# Swapping side chains in a minibinder for methylmalonyl-CoA mutase

The target is methylmalonyl-CoA mutase from Candidatus Cloacimonadota, or possibly one domain of it.

Target sequence: MKQVEELRAQISQNAPKIMFLNIGTVAEYKARADFSSGFFQMAGYQVMGDMAFNTVQEAIMAAKDSGADAFCICSTDAKYEEIVAPLCKDLNPSILILAGYPADKVEEYKALGIDVFIHIRANAYDTLKDLARKLEVIQ

Starting binder: GDSEDDEAVELRALTKIIRAARKNLGDPEKFEAYKKQFFEVARKYGVPSFSEENFRFYAEHWVQ

Modelled complex:
Amino acid sequence: MKQVEELRAQISQNAPKIMFLNIGTVAEYKARADFSSGFFQMAGYQVMGDMAFNTVQEAIMAAKDSGADAFCICSTDAKYEEIVAPLCKDLNPSILILAGYPADKVEEYKALGIDVFIHIRANAYDTLKDLARKLEVIQ
Amino acid sequence: GDSEDDEAVELRALTKIIRAARKNLGDPEKFEAYKKQFFEVARKYGVPSFSEENFRFYAEHWVQ
């Protein structure tokens, strides 16, 4: 059995729920949200959240009521400069995923609490496996 | 700065292509054409994020 088939079977057995924290306008978040949604679901994760939030505080309130296992932040790299820090602070110790790879900010965002970045330059299998380990659905 | 997402064009293209590949799982010529197209777009980033070996599996399970 291919490693990717085994990984999907392991994830799907107790499929974690990933809630999207879409902040801004459709033009600012939707391409990242659509790609990330397909990316998670192909590996057996469940996705939640067709909601866009106008503010960080609205997103935090919804996240805390959701029952999700992880949160995926979707907006532009420019907006991340304003929203990542407060999201990380108020959602700690949740598993936080950023849609994108803003290279000049990645180390800063990791230090703030971003656990995983969804981007097309990283190996898909390795990214999905790393997330599964962090969510404790695999060793 | 602009309110537009700088990565949107490529991400929309990749999303559309893998969805099209999924819709053509039963048509080997079309599927292979979409697979090649996907990796041509992805190669712009230097290293493919999806392995060619696993592409059919990813497309088959690509929901939406």

Every structure and change in binding described here is a computer's prediction, and none comes from an experiment.

1. What does E4->D + D5->A do to the binder's opening loop? The design is predicted to bind more weakly. D5 lay against the target's E28 and R32, forming a salt bridge with the arginine, and alanine keeps no lasting contact. D4 takes up a bridge to R32 but sits near the like charge of the target's D77, which may make it a poor substitute. The starting design remains the current lead.

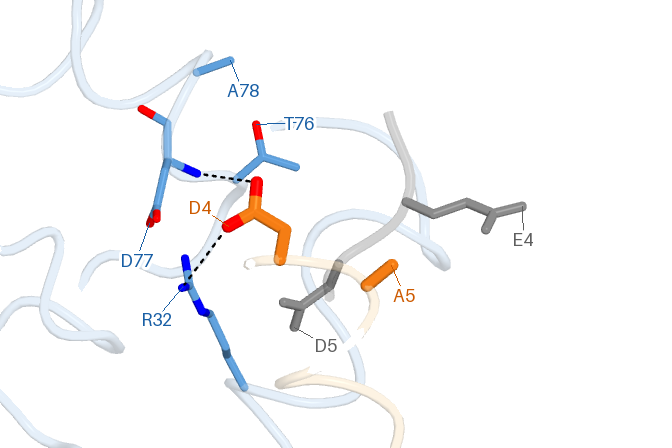
E4->D + D5->A near the target's R32, T76 and D77, with the old binder laid onto the new pose, old side chains gray, new ones orange and target residues blue. Each close-up shows one of several predicted models, with close polar atoms joined by dashes; some don't hold up in repeat predictions, and the text doesn't count them.

2. How does the binder take L11->F + F57->A, in its first and third helices? Predicted affinity decreases sharply. F11 keeps leucine's contacts with the target's A31, R32 and F35 and adds A99, G100 and I120. A57, however, gives up the target's V4, E5 and R8 and meets only K2. Lost nonpolar cover at 57 or crowding at 11 could be responsible.

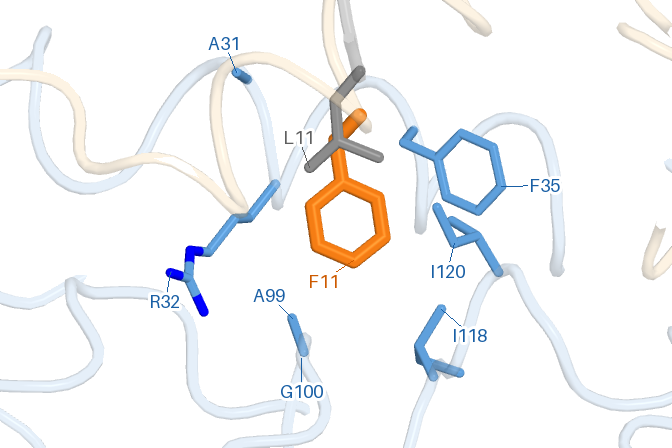
L11->F beside the target's A31, R32, F35, G100 and I120.

3. What if two nonpolar side chains shrink, with L11->A + F50->V? The modelled interface deteriorates badly. A11 retains only the target's F35. In the loop before the third helix, F50 rested against the target's F35, F39, M42 and A124, while valine holds on to none of them. Together the swaps probably leave too much of this greasy surface uncovered.

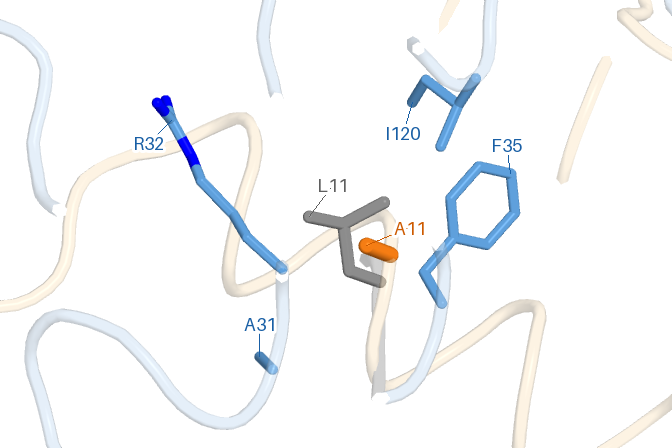
L11->A with the target's A31, R32, F35 and I120.

4. And what of F57->L on its own? The binder is predicted to bind more tightly. Leucine keeps the target's V4 and E5 and exchanges R8 for M42, a good partner for an aliphatic side chain. The pose shifts as well: the binder's T15 meets the target's F35, its E10 pairs with R121, and its D5 leaves R32. Leucine may simply seat the helix better than a flat ring does. This design becomes the current lead.

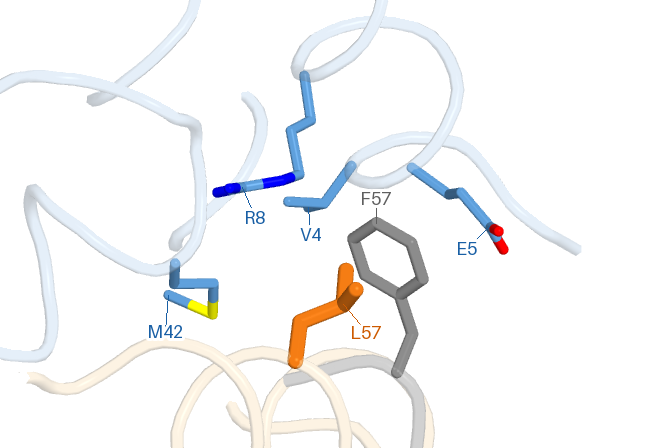
F57->L among the target's V4, E5, R8 and M42.

5. With L57 in place, how does L11->F + Q64->R fare? Predicted affinity decreases steeply. F11 touches what leucine did, the target's A31, R32, F35 and I120, plus G100. At the binder's tail, Q64 made a hydrogen bond to the target's D34, whereas arginine only grazes S37, Q41 and V47. The lost bond may matter, though the bulkier ring is also a suspect.

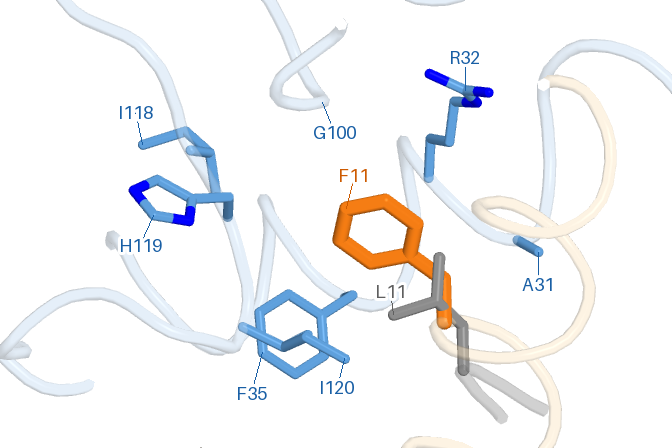
L11->F surrounded by the target's A31, R32, F35, G100 and I120.

6. What follows when two glutamates change, in E10->A + E53->D? The design is predicted to bind far more weakly. A10 loses the salt bridge to the target's R121 and only brushes I120. E53, in the third helix, hydrogen-bonded to the backbone of the target's Q3, V4 and E5, while D53 finds no stable partner. Aspartate has the same charge but plausibly lacks the reach.

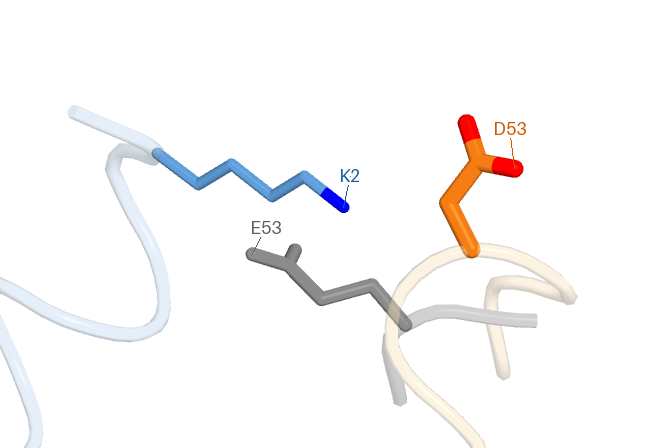
E53->D near the target's K2, with the old binder laid onto the new pose.

7. Can one ring stand in for another, with H61->Y in the third helix? The modelled interface deteriorates markedly. Histidine both touched and hydrogen-bonded to the target's R8, and tyrosine keeps only the touch. The binder's E53 also loses its hold on the target's K2 and Q3. The longer ring may misplace its polar group and disturb the helix.

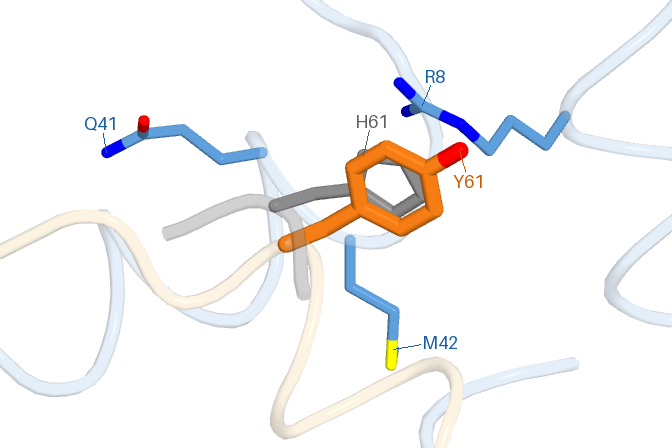
H61->Y next to the target's R8, Q41 and M42.

8. What does E53->S do by itself? It brings a large decrease in predicted affinity. Serine makes no lasting contact, so glutamate's hydrogen bonds to the target's backbone from Q3 to E5 vanish. Removing the like charge near the target's E5 does not make up for that. Backbone NH groups at the start of a helix welcome a carboxylate, and both serine and aspartate seem too short to reach them.

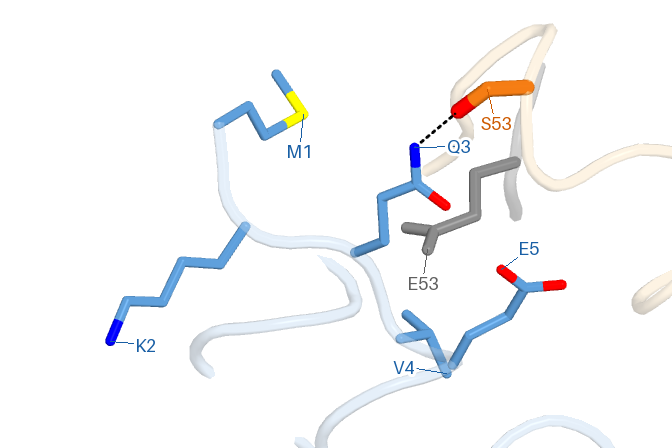
E53->S facing the target's M1, K2, Q3, V4 and E5.

9. What comes of adding nonpolar bulk with T15->L + N54->F? Predicted affinity is essentially unchanged. L15, in the first helix, adds the target's D34 to its contact with F35. F54, in the third, spreads from the target's M42 to V4, A124, Y125 and L128. Meanwhile the binder's E53 loses its bonds to the target's Q3 and V4, perhaps cancelling the gain. The current lead stands.

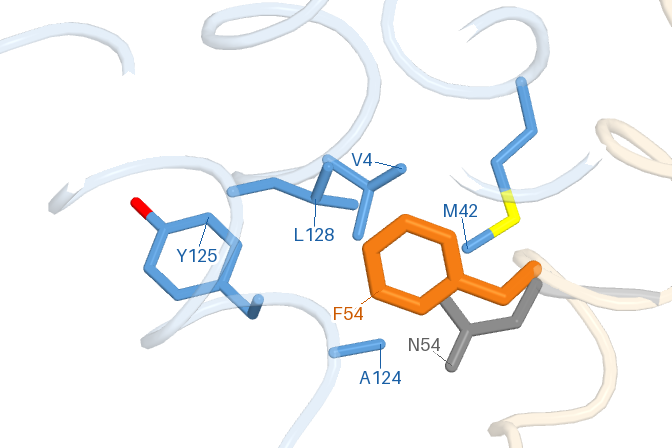
N54->F with the target's V4, M42, A124, Y125 and L128.

10. How does the first helix respond to A8->T + L14->F? The binder is predicted to bind much more weakly. A8 only skimmed the target's A31, and threonine just as lightly skims A27, A31 and R32. F14 meets the target's I120, as leucine did. These contacts do not explain the drop, although threonine is generally less comfortable in a helix than alanine.

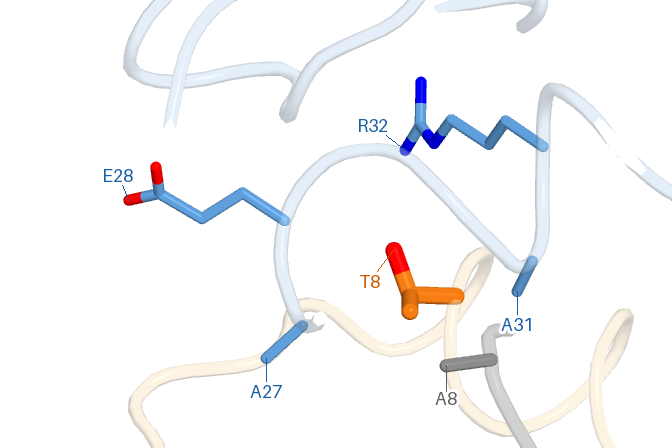
A8->T beside the target's A27, E28, A31 and R32.

11. What happens with E4->D alone? The modelled interface stays about as good as before. Aspartate keeps glutamate's hydrogen bond to the backbone of the target's D77, while losing T76 and lying near D77's negative charge. This loop position appears to accept either acid, which points toward D5->A as the costly swap in trial 1, though that was a different pose. The current lead keeps E4.

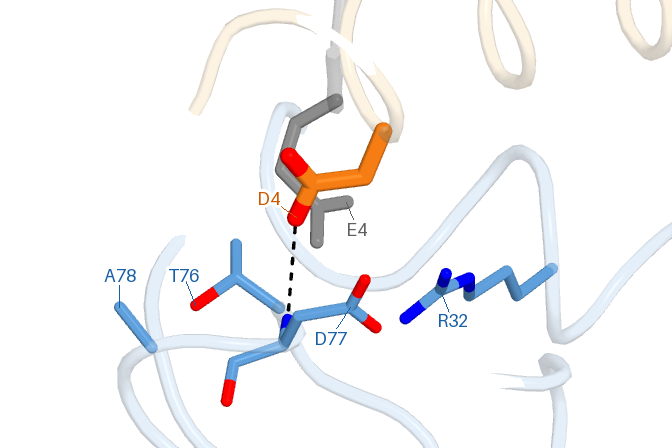
E4->D near the target's R32, T76, D77 and A78.

12. What about a positive charge in the first helix, T15->R? Predicted affinity decreases drastically, and the binder can no longer be placed reliably on the target. Threonine lay against the target's F35, and leucine was tolerated there in trial 9. A long, charged side chain may not suit that nonpolar spot, but without a trustworthy structure this is conjecture.

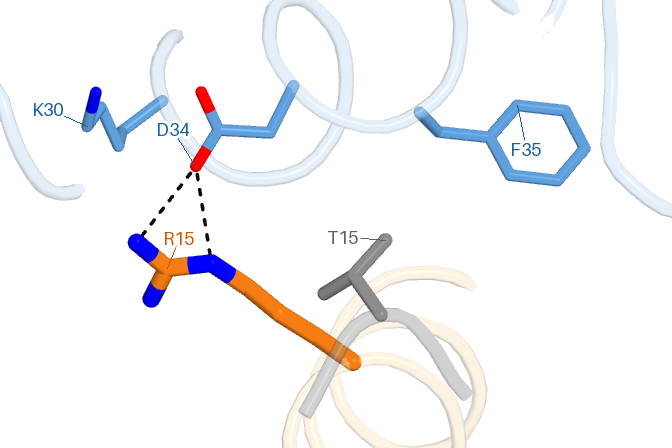
T15->R with the target's K30, D34 and F35.

13. How does the tail handle V63->Y + Q64->K? The design is predicted to bind a great deal more weakly. The backbone of V63 hydrogen-bonded to the target's Q41, while Y63 merely leans on that residue. K64 loses glutamine's bond to the target's D34 and only brushes S37, Q41 and D50. As in trial 5, a positive residue at 64 accompanies a loss, but neither trial tests it alone.

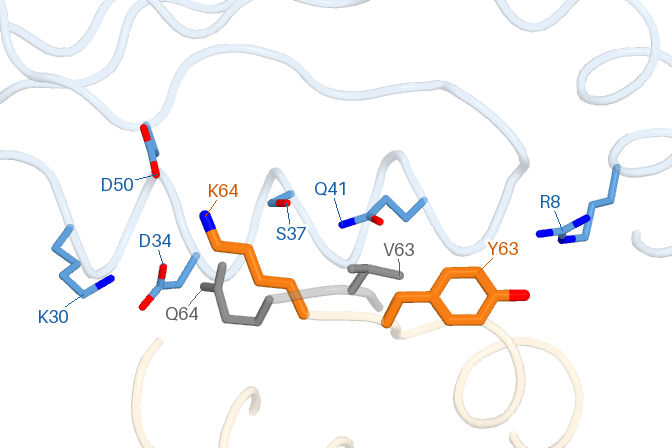
V63->Y + Q64->K around the target's D34, S37, Q41 and D50.

14. What does L57->Y make of the third helix? The modelled interface deteriorates severely. Tyrosine touches the target's V4, E5 and R8, just as the original phenylalanine did, and gives up M42. The binder's E53 also loses its bonds to the target's Q3 and V4. Both rings thus miss the methionine that leucine reaches, suggesting that shape matters more than size here.

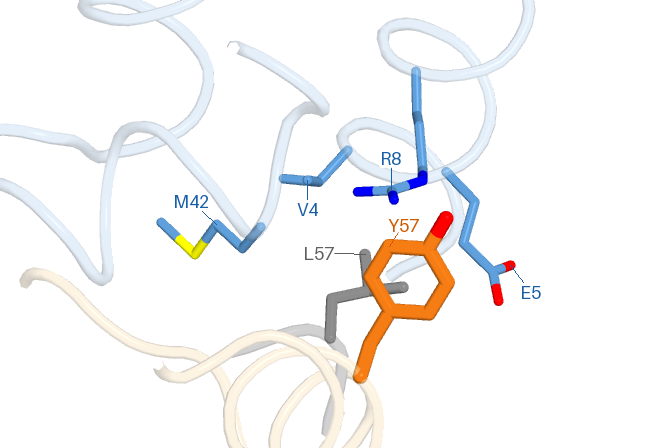
L57->Y among the target's V4, E5, R8 and M42.

15. Suppose two acids are shortened, with E4->D + E7->D: what then? Predicted affinity decreases greatly. D7, in the first helix, keeps the salt bridge to the target's R32, and D4 adds its own while staying near D77. Farther away, the binder's E53 lets go of the target's Q3 and V4. Since E4->D alone was neutral, suspicion falls on E7->D or the combination, but the local contacts offer no clear cause.

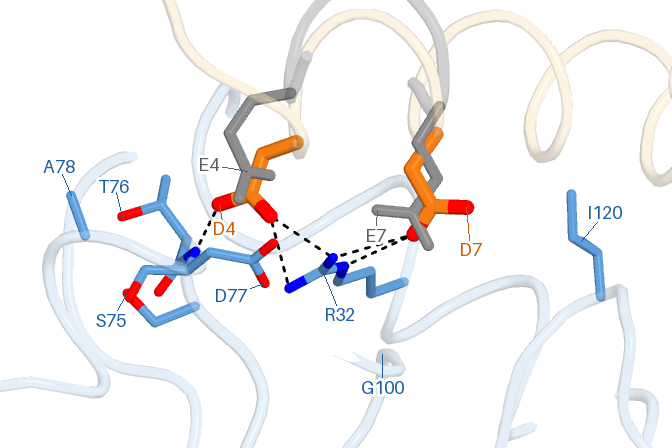
E4->D + E7->D near the target's R32, T76 and D77.

16. And if that position loses its charge, with E7->L? The binder is predicted to bind far more weakly. Leucine still lies against the target's R32 but cannot form glutamate's salt bridge, and the binder's T15 loses the target's F35. Taken with trial 15, this suggests that position 7 needs both the charge and the length of glutamate.

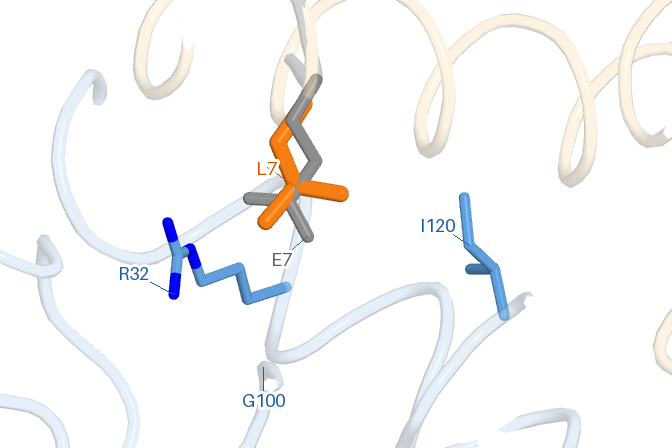
E7->L beside the target's R32, G100 and I120.

17. What does S49->R + F50->V do to the loop before the third helix? Predicted affinity decreases heavily, and no dependable binding arrangement emerges. S49 hydrogen-bonded to the backbone of the target's A122, and arginine would put a large positive group near the target's R121. F50 had no lasting target contact in the current lead, though it might support the binder's own fold. Either swap could be the cause.

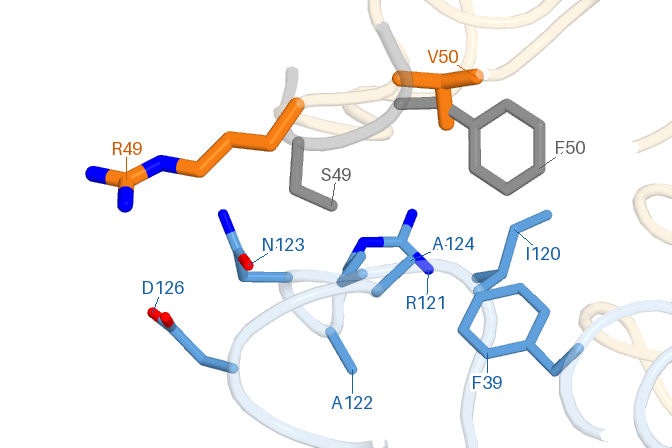
S49->R + F50->V with the target's F39, I120, R121, A122 and A124.

18. How does the third helix fare under L57->F + H61->E? The modelled interface deteriorates so far that the binder's position becomes uncertain. The swaps remove the leucine that reached the target's M42 and the histidine that bonded to its R8. Glutamate could in principle pair with that arginine, but nothing shows it doing so. Phenylalanine at 57 gave a defined complex in the starting design, so H61->E probably contributes.

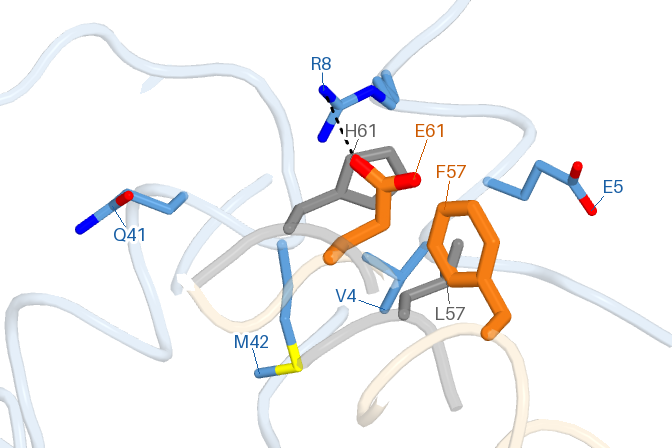
L57->F + H61->E near the target's V4, E5, R8 and M42.

19. What results from E10->M + V63->P? The design is predicted to bind more tightly. M10 trades the salt bridge with the target's R121 for nonpolar contact with I120. P63 gives up a backbone hydrogen bond to the target's Q41 and nestles against G38 and Q41, possibly stiffening the tail. The pose shifts, and the binder's D5 replaces E7 in pairing with the target's R32. Neither swap can be credited separately, and both pass into the current lead.

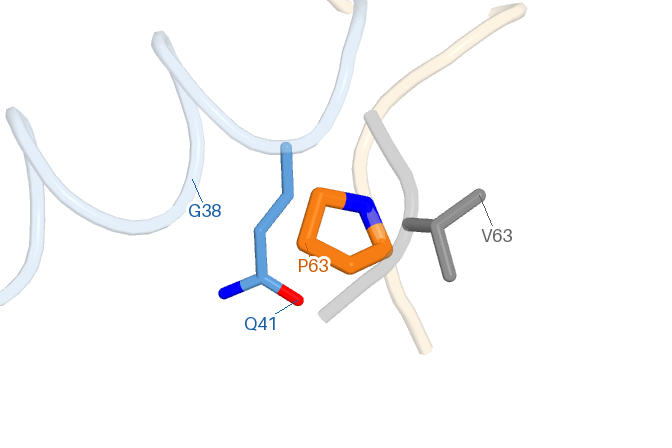
V63->P against the target's G38 and Q41, with the old binder laid onto the new pose.

The best design overall carries E10->M + F57->L + V63->P. It is predicted to bind far more tightly than the starting binder, and its interface is modelled with confidence.

Final binder: GDSEDDEAVMLRALTKIIRAARKNLGDPEKFEAYKKQFFEVARKYGVPSFSEENFRLYAEHWPQ

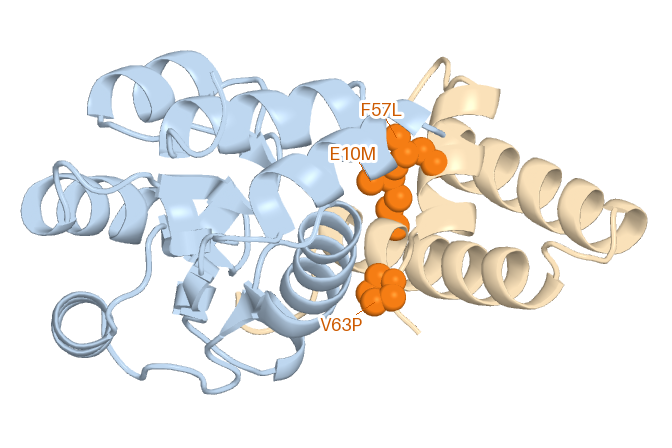
The whole final complex, with the target pale blue, the binder pale orange and the side chains that differ from the start as orange spheres.

The predictions favor a binder that covers the target's nonpolar surface with well-fitting side chains. In the final model, the binder's Y58 and W62 lie over the target's F35, F39 and M42, with L11 also on F35. The binder's M10, L14, F38, V47 and F50 gather around the target's I120. Leucine at 57, the one swap that raises predicted affinity by itself, meets the target's V4, M42, A124 and Y125. Beside it, the binder's H61 touches the target's V4, E5 and M42, and its P63 rests on G38 and Q41.

Around that core, the predictions favor acids facing the target's positive charges: the binder's D2 with K79, D5 with R32 and E7 with R121. The binder's N54 adds hydrogen bonds to the backbone of the target's A122 and A124. Glutamate is preferred at 53 and histidine at 61, though both were tested before the final shift in pose, after which E53 touches only the target's M1.

The predictions disfavor aromatic rings at binder position 57, tyrosine at 61, arginine at 15, and short or uncharged replacements for E7 and E53. Changing L11, shrinking D5 or F50, and putting a positive charge at 49 or 64 also look risky, though these were tried only alongside other swaps. Extra contacts alone do not ensure higher predicted affinity, and what this target appears to want is side chains of the right shape and reach.